Target, a SWIM-type domain-containing protein from Candidatus Nitrosocosmicus sp. SS: MAIFESVYQKIKLAAEQKGKTLQDYVNETLLMNVERDEFLKIFAPNLSLEYVANNTIFLHDEKQNKTITIKLRYHEDSSCDDGFEIFCEQDESIECLHVRFTMALPELIKLNLKRSKQRLEGWKNYTEMNTRPSGQI

Starting design, an 85-residue minibinder: NESEEFRREIIRLMVKLVKKRDSPLLFLIVNILLFSDDVTEEELEFVKRYVERRFGRDDPEVRELLKALEEYIEYIREKRKEESQ

The site was a largely helical surface of the target, including L31 to F43, C96 to A104 and I109 to T127, where aromatic and aliphatic side chains lie among charged ones. All structures and binding effects described here were computed, and none was measured. The starting design, which could not be placed reliably on the target, was the first running best.

L28I+S36A+F46L gave a poorer predicted binder. These changes, in the binder's helix 2, the following loop and helix 3, left its position uncertain, so contacts offered no explanation.

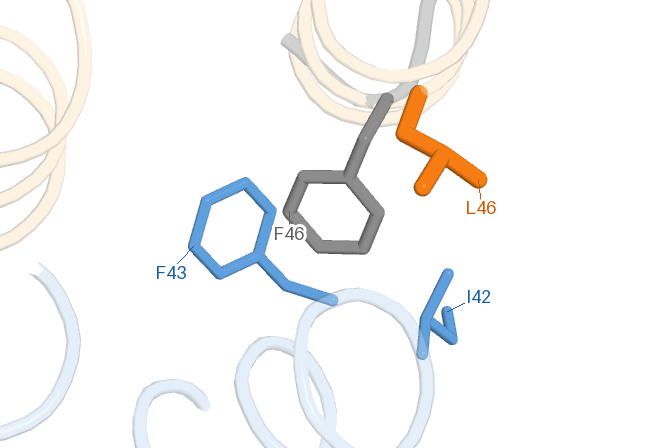
F46L near target I42 and F43, with the old binder laid onto the new pose, the old side chain gray, the new one orange and target residues blue. These views use one predicted model apiece and draw its polar contacts as dashes; the discussion ignores those that don't recur across predictions.

S23D+N31E+R77K increased predicted affinity and became the running best. The binder now had a defined pose, with E31 on helix 2 forming a salt bridge to target R119. Its D23 only grazed target M32, and K77 made no lasting contact. The new charge pair was the likeliest contributor, though it was not tested alone.

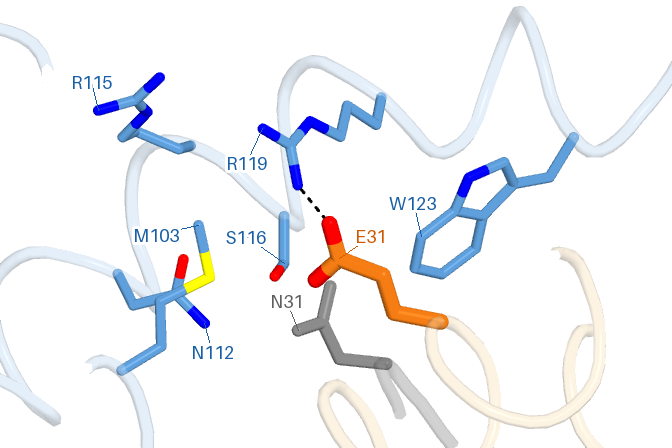
N31E with target M103, R115, R119 and W123.

E31N+R53Y+R54S sharply decreased predicted affinity. The pose became uncertain. The mutations removed the charges behind the salt bridges from binder E31 to target R119 and from binder R53, on helix 3, to target E35; R54 had touched only lightly. Complementary charges may have helped orient the binder.

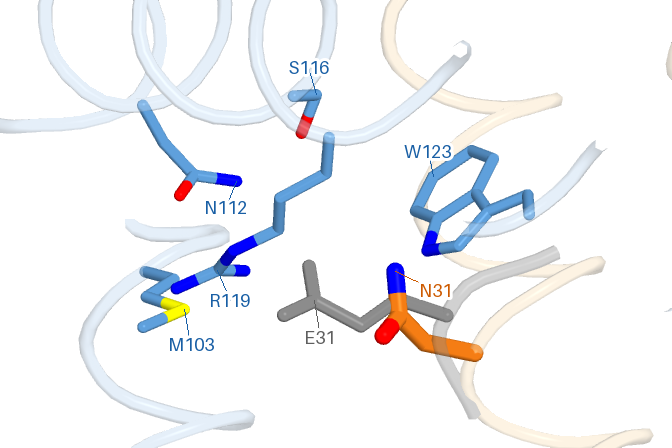
E31N laid onto the earlier design's pose, with target S116, R119 and W123.

E43A left predicted affinity about the same and was not kept. Alanine at this helix 3 position still met target F43. Binder E31 gained bonds to target R100 and W123, while binder F27 lost contact with target L113 and K117. The acid at binder position 43 appeared dispensable.

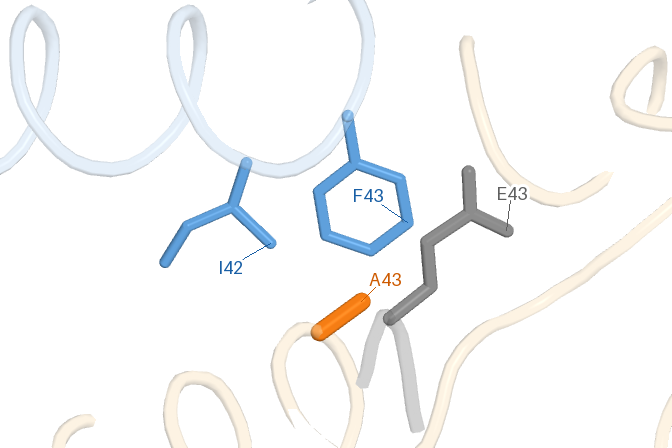
E43A beside target I42 and F43.

I11L+L25D+F35W made a much poorer predicted binder, with no reliable placement. Binder I11 had rested against target Y126, L25 against target E35 and F39, and F35 had brushed target R100. Aspartate at 25 put an acid beside another acid and an aromatic ring, a plausible but unisolated cause.

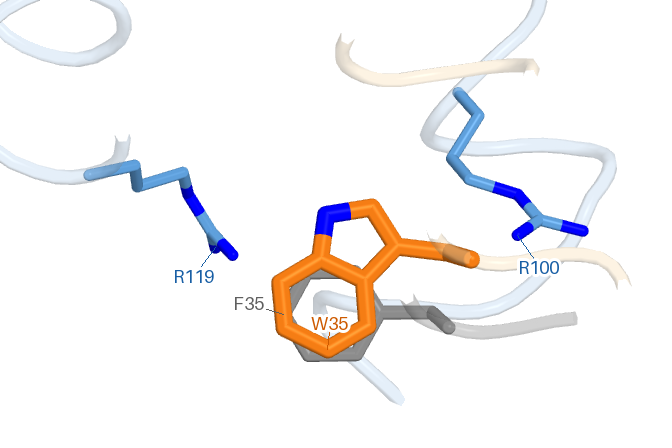
F35W near target R100 and R119.

With K19N+L25I+F46Q, predicted affinity fell steeply. No dependable pose remained. Asparagine removed a possible repulsion between binder K19 and target K124, but isoleucine reshaped the side chain facing target F39, and glutamine replaced a helix 3 ring that had covered target E38, F39, I42 and F43. A polar amide probably suited that mostly nonpolar patch badly.

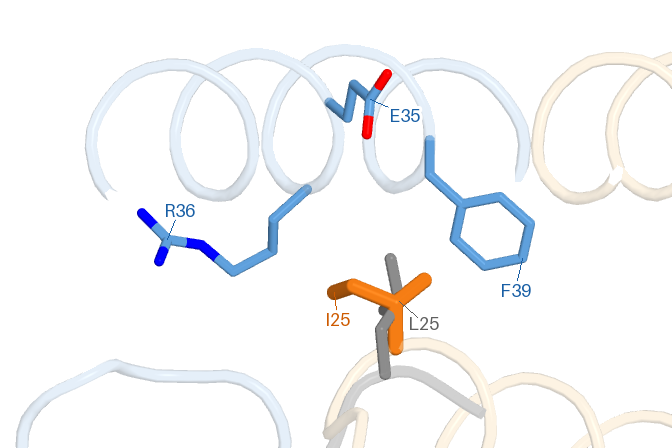
L25I with target E35, R36 and F39.

I32M produced a better predicted binder and was carried forward. On helix 2, isoleucine had contacted target F39 and F43; methionine kept both and also reached target L97 and R100. Binder R53 gained contact with target L31 too. The longer, flexible side chain presumably filled the space between these target helices more fully.

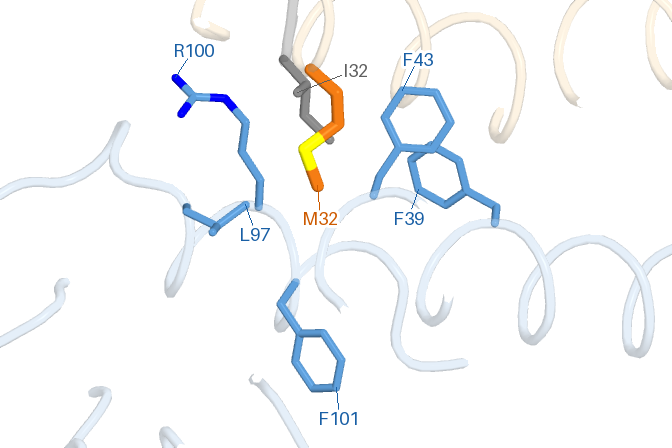
I32M among target F39, F43, L97, R100 and F101.

E4P+S36I+E43Q raised predicted affinity, giving a new running best. In the binder's loop, I36 reached target F43, which serine had not, and binder F35 settled against target C96 and L97. Binder Q43 kept its predecessor's contacts with target I42 and F43, while P4 gave up a hydrogen bond to target Y126. Added nonpolar contact may have outweighed that loss.

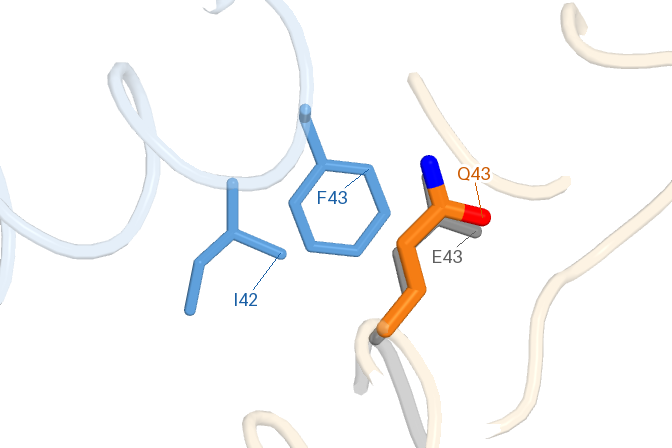
E43Q beside target I42 and F43.

I10V+D22G+L28S also increased predicted affinity and became the running best. Binder V10 and G22 made no lasting target contact, and S28 kept only target F39, losing leucine's contacts with M103, A104 and I109. Meanwhile binder I11, V18 and F27 gained contacts with target Y126, W123 and R119, respectively, and binder K19 no longer lay close to target K124. The binder may have seated better against the target's W123 helix.

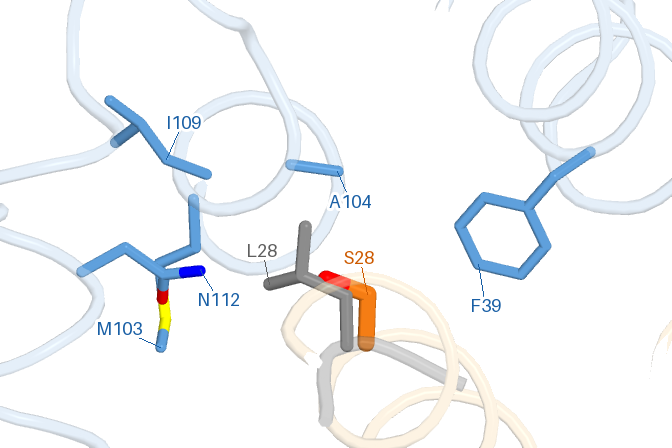
L28S with target F39, M103, A104 and I109.

F27N+I29Y+Q43F was a far poorer predicted binder. Its placement was uncertain. Binder F27 had spanned target S116, R119, L120 and W123, which a small amide could hardly cover. The new rings might also have crowded the interface, where binder I29 had met target F39 and Q43 had hydrogen-bonded to the backbone of target I42.

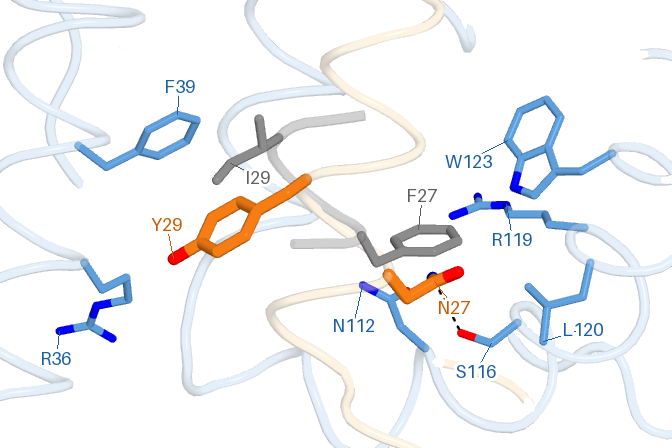
F27N and I29Y with target F39, R119, L120 and W123.

Predicted affinity decreased greatly with P24D+Q43T+R53K. A pose survived, with binder D24 against target I109, but binder T43 lacked glutamine's hydrogen bond and only skimmed the target. Binder K53 kept the salt bridge to target E35 while losing target L31. Binder E31 lost both its salt bridge and its backbone hydrogen bond with target R100, suggesting a disturbance beyond the mutated positions.

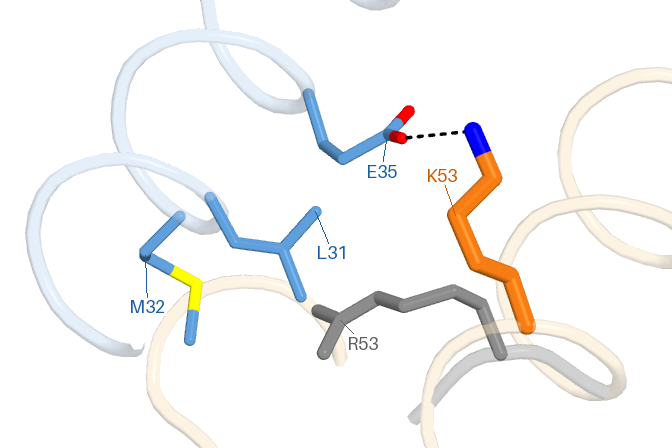
R53K with target L31, M32 and E35.

K81A made no appreciable difference to predicted affinity and was set aside. Neither side chain at this helix 4 position held a contact with the target. Small shifts elsewhere, such as binder V18 moving from target W123 to L120, had no evident net effect.

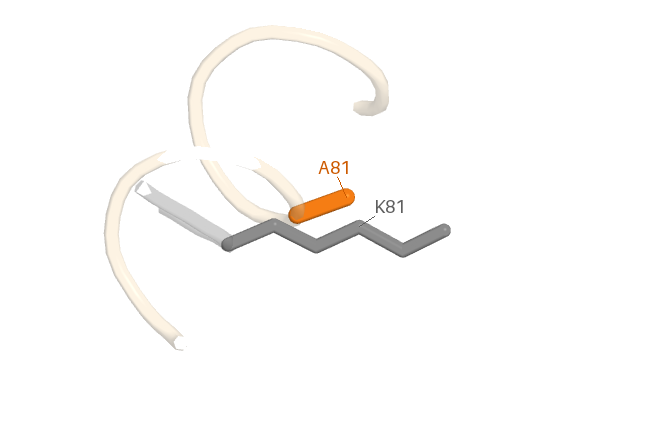
K81A, with no target residue close enough to be drawn.

K19W+Q43V+F46R caused a large decrease in predicted affinity. The complex lost its defined arrangement. Binder K19 had been peripheral, but valine could not supply Q43's side-chain hydrogen bonding, and arginine put a charge where binder F46 had lain against target F39 and I42. Nearby target E38 apparently offered too little compensation.

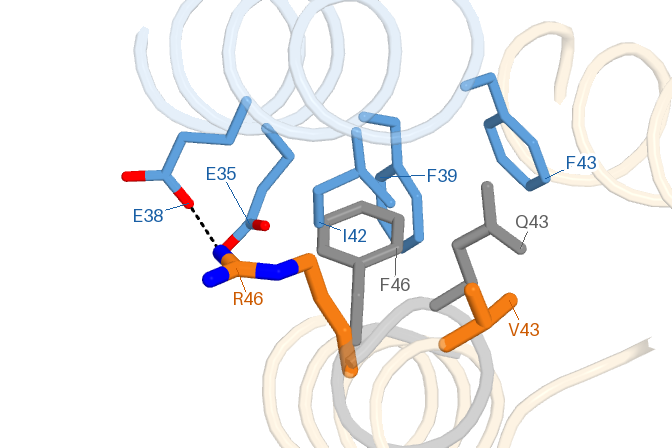
F46R and Q43V with target E38, F39, I42 and F43.

L25V+I29F+F46L yielded a much poorer predicted binder, without a trustworthy pose. All the original binder residues had touched target F39, and all the replacements were nonpolar. Shape therefore seemed to matter around this ring, beyond hydrophobicity alone.

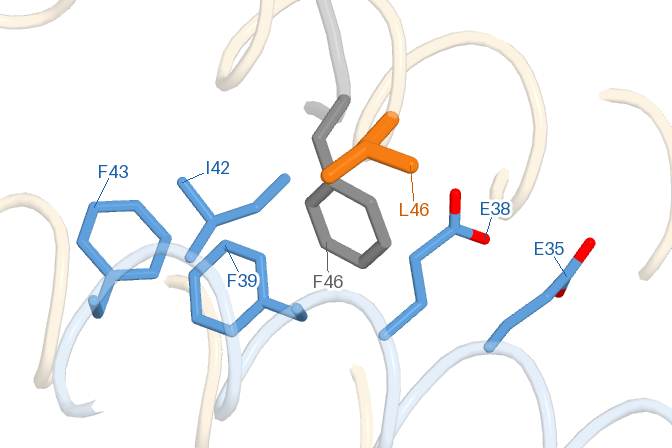
F46L with target E38, F39, I42 and F43.

After L33F+Y50D+R53K, predicted affinity was essentially unchanged, and the running best stood. Binder F33 met target F43 more fully than leucine had, whereas D50 lost tyrosine's contact with target M32 and brought a like charge near target E35. Gains and losses may have cancelled. Binder K53 again paired with target E35, suggesting that lysine alone did not explain the drop with P24D+Q43T+R53K.

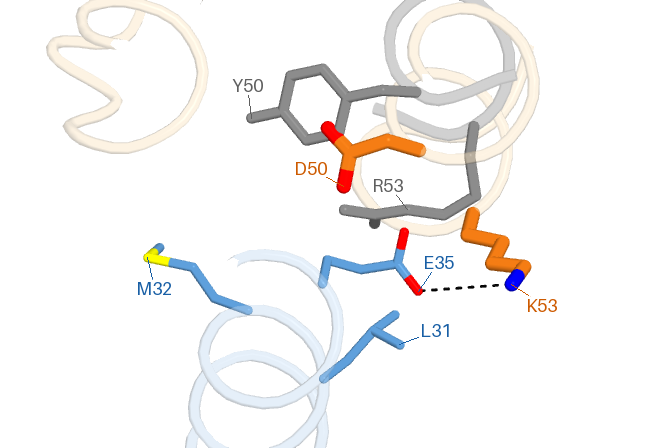
R53K and Y50D with target L31, M32 and E35.

R8H+Q43E+F46L lowered predicted affinity sharply. The binder could no longer be placed with confidence. Its R8 had lain against target Y126, and Q43 and F46 against target I42. Glutamate at 43 had been compatible with earlier poses, so suspicion fell more on the shorter residue at 8 or the missing ring at 46.

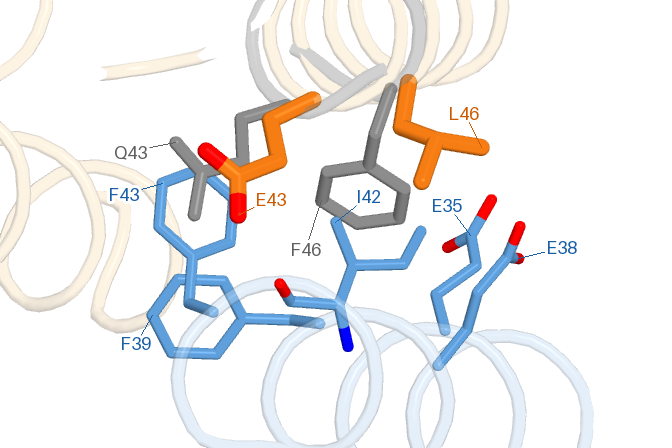
F46L and Q43E laid onto the earlier design's pose, with target F39, I42 and F43.

L34F+Q43I+R53I was a far poorer predicted binder. It still had a pose, and binder F34 kept leucine's contacts with target W123 and Y126. However, binder I43 lost the hydrogen bond to target I42, and I53 retained target L31 but could not pair with target E35. Binder I11, V18 and E31 also lost interactions. The missing polar links, or crowding by the new ring, could have been responsible.

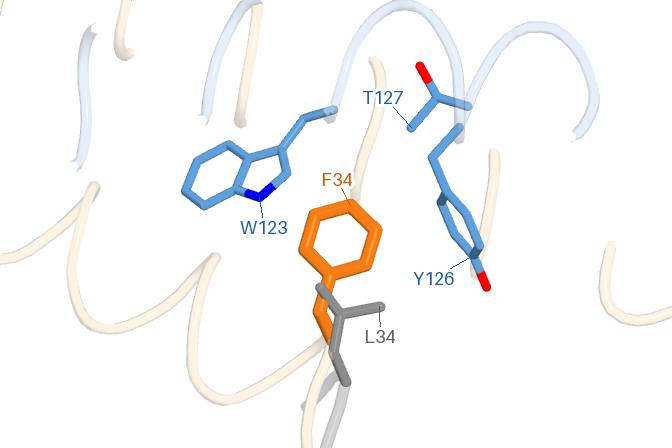
L34F against target W123, Y126 and T127.

With F35Y+F46M+Y50E came a large decrease in predicted affinity. No pose was well supported. Tyrosine added a hydroxyl where binder F35 had nestled against target C96, L97 and R100, methionine removed the ring beside target F39, and glutamate placed an acid by target E35. The similar Y50D had been tolerated in another combination, which pointed tentatively to binder positions 35 and 46.

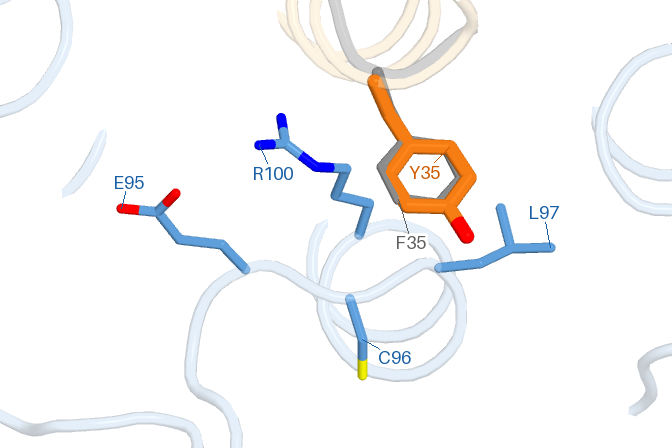
F35Y with target E95, C96, L97 and R100.

S28R was neither a better nor a poorer predicted binder and was not adopted. Arginine kept serine's contact with target F39, reached target M103 and A104, and hydrogen-bonded to the M103 backbone. Yet binder I11, V18 and F27 lost the contacts gained when serine was introduced. Bulk at 28 seemed to trade one part of the interface for another.

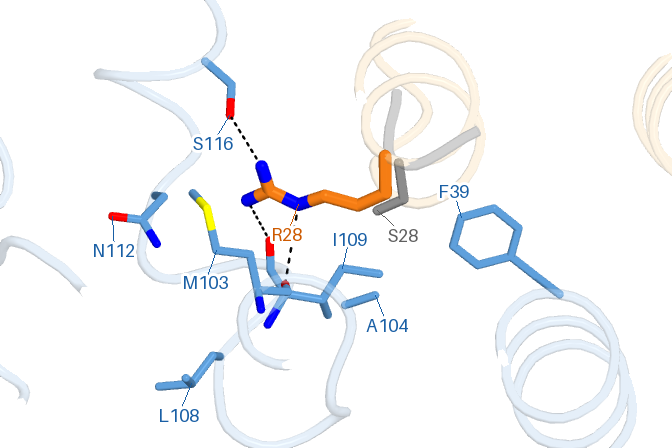
S28R with target F39, M103, A104 and I109.

The best design overall was the one reached with I10V+D22G+L28S, which also carried S23D+N31E+R77K, I32M and E4P+S36I+E43Q. It was a far better predicted binder than the start, with a confidently modelled interface.

Final sequence: NESPEFRREVIRLMVKLVKKRGDPLLFSIVEMLLFIDDVTEEQLEFVKRYVERRFGRDDPEVRELLKALEEYIEYIKEKRKEESQ

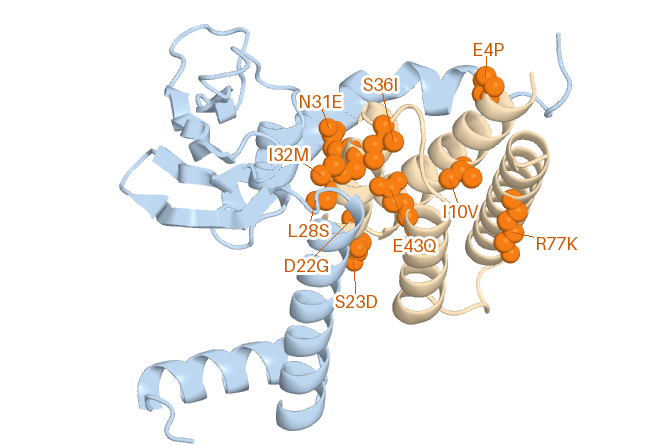
The final complex, with the target pale blue, the binder pale orange and side chains that differ from the start as orange spheres.

The predictions favored well-fitted nonpolar side chains around target F39, I42 and F43, supplied by binder L25, I29, M32, I36, F46 and V47. Methionine at 32, which also reached target L97 and R100, was the only improvement isolated to one mutation, and binder F35 covered the adjoining target C96 and L97. Target W123 and Y126 formed a second aromatic patch, met by R8, I11, V15 and V18 on the binder's helix 1 and F27, V30 and L34 on helix 2.

Among polar residues, the predictions favored an acid at binder position 31, facing target R100, R119 and W123, and positive charges at binder 49 and 53, facing target E38 and E35. Binder Q43 offered a hydrogen bond to the target I42 backbone, although alanine there had been tolerated earlier. A small residue sufficed at binder position 28.

The changes to avoid were removing those charge pairs and replacing binder L25, F27, I29, F35 or F46, even with similar side chains. Each appeared only in poorer predicted binders, though always alongside other mutations, so the cost of any one remained uncertain.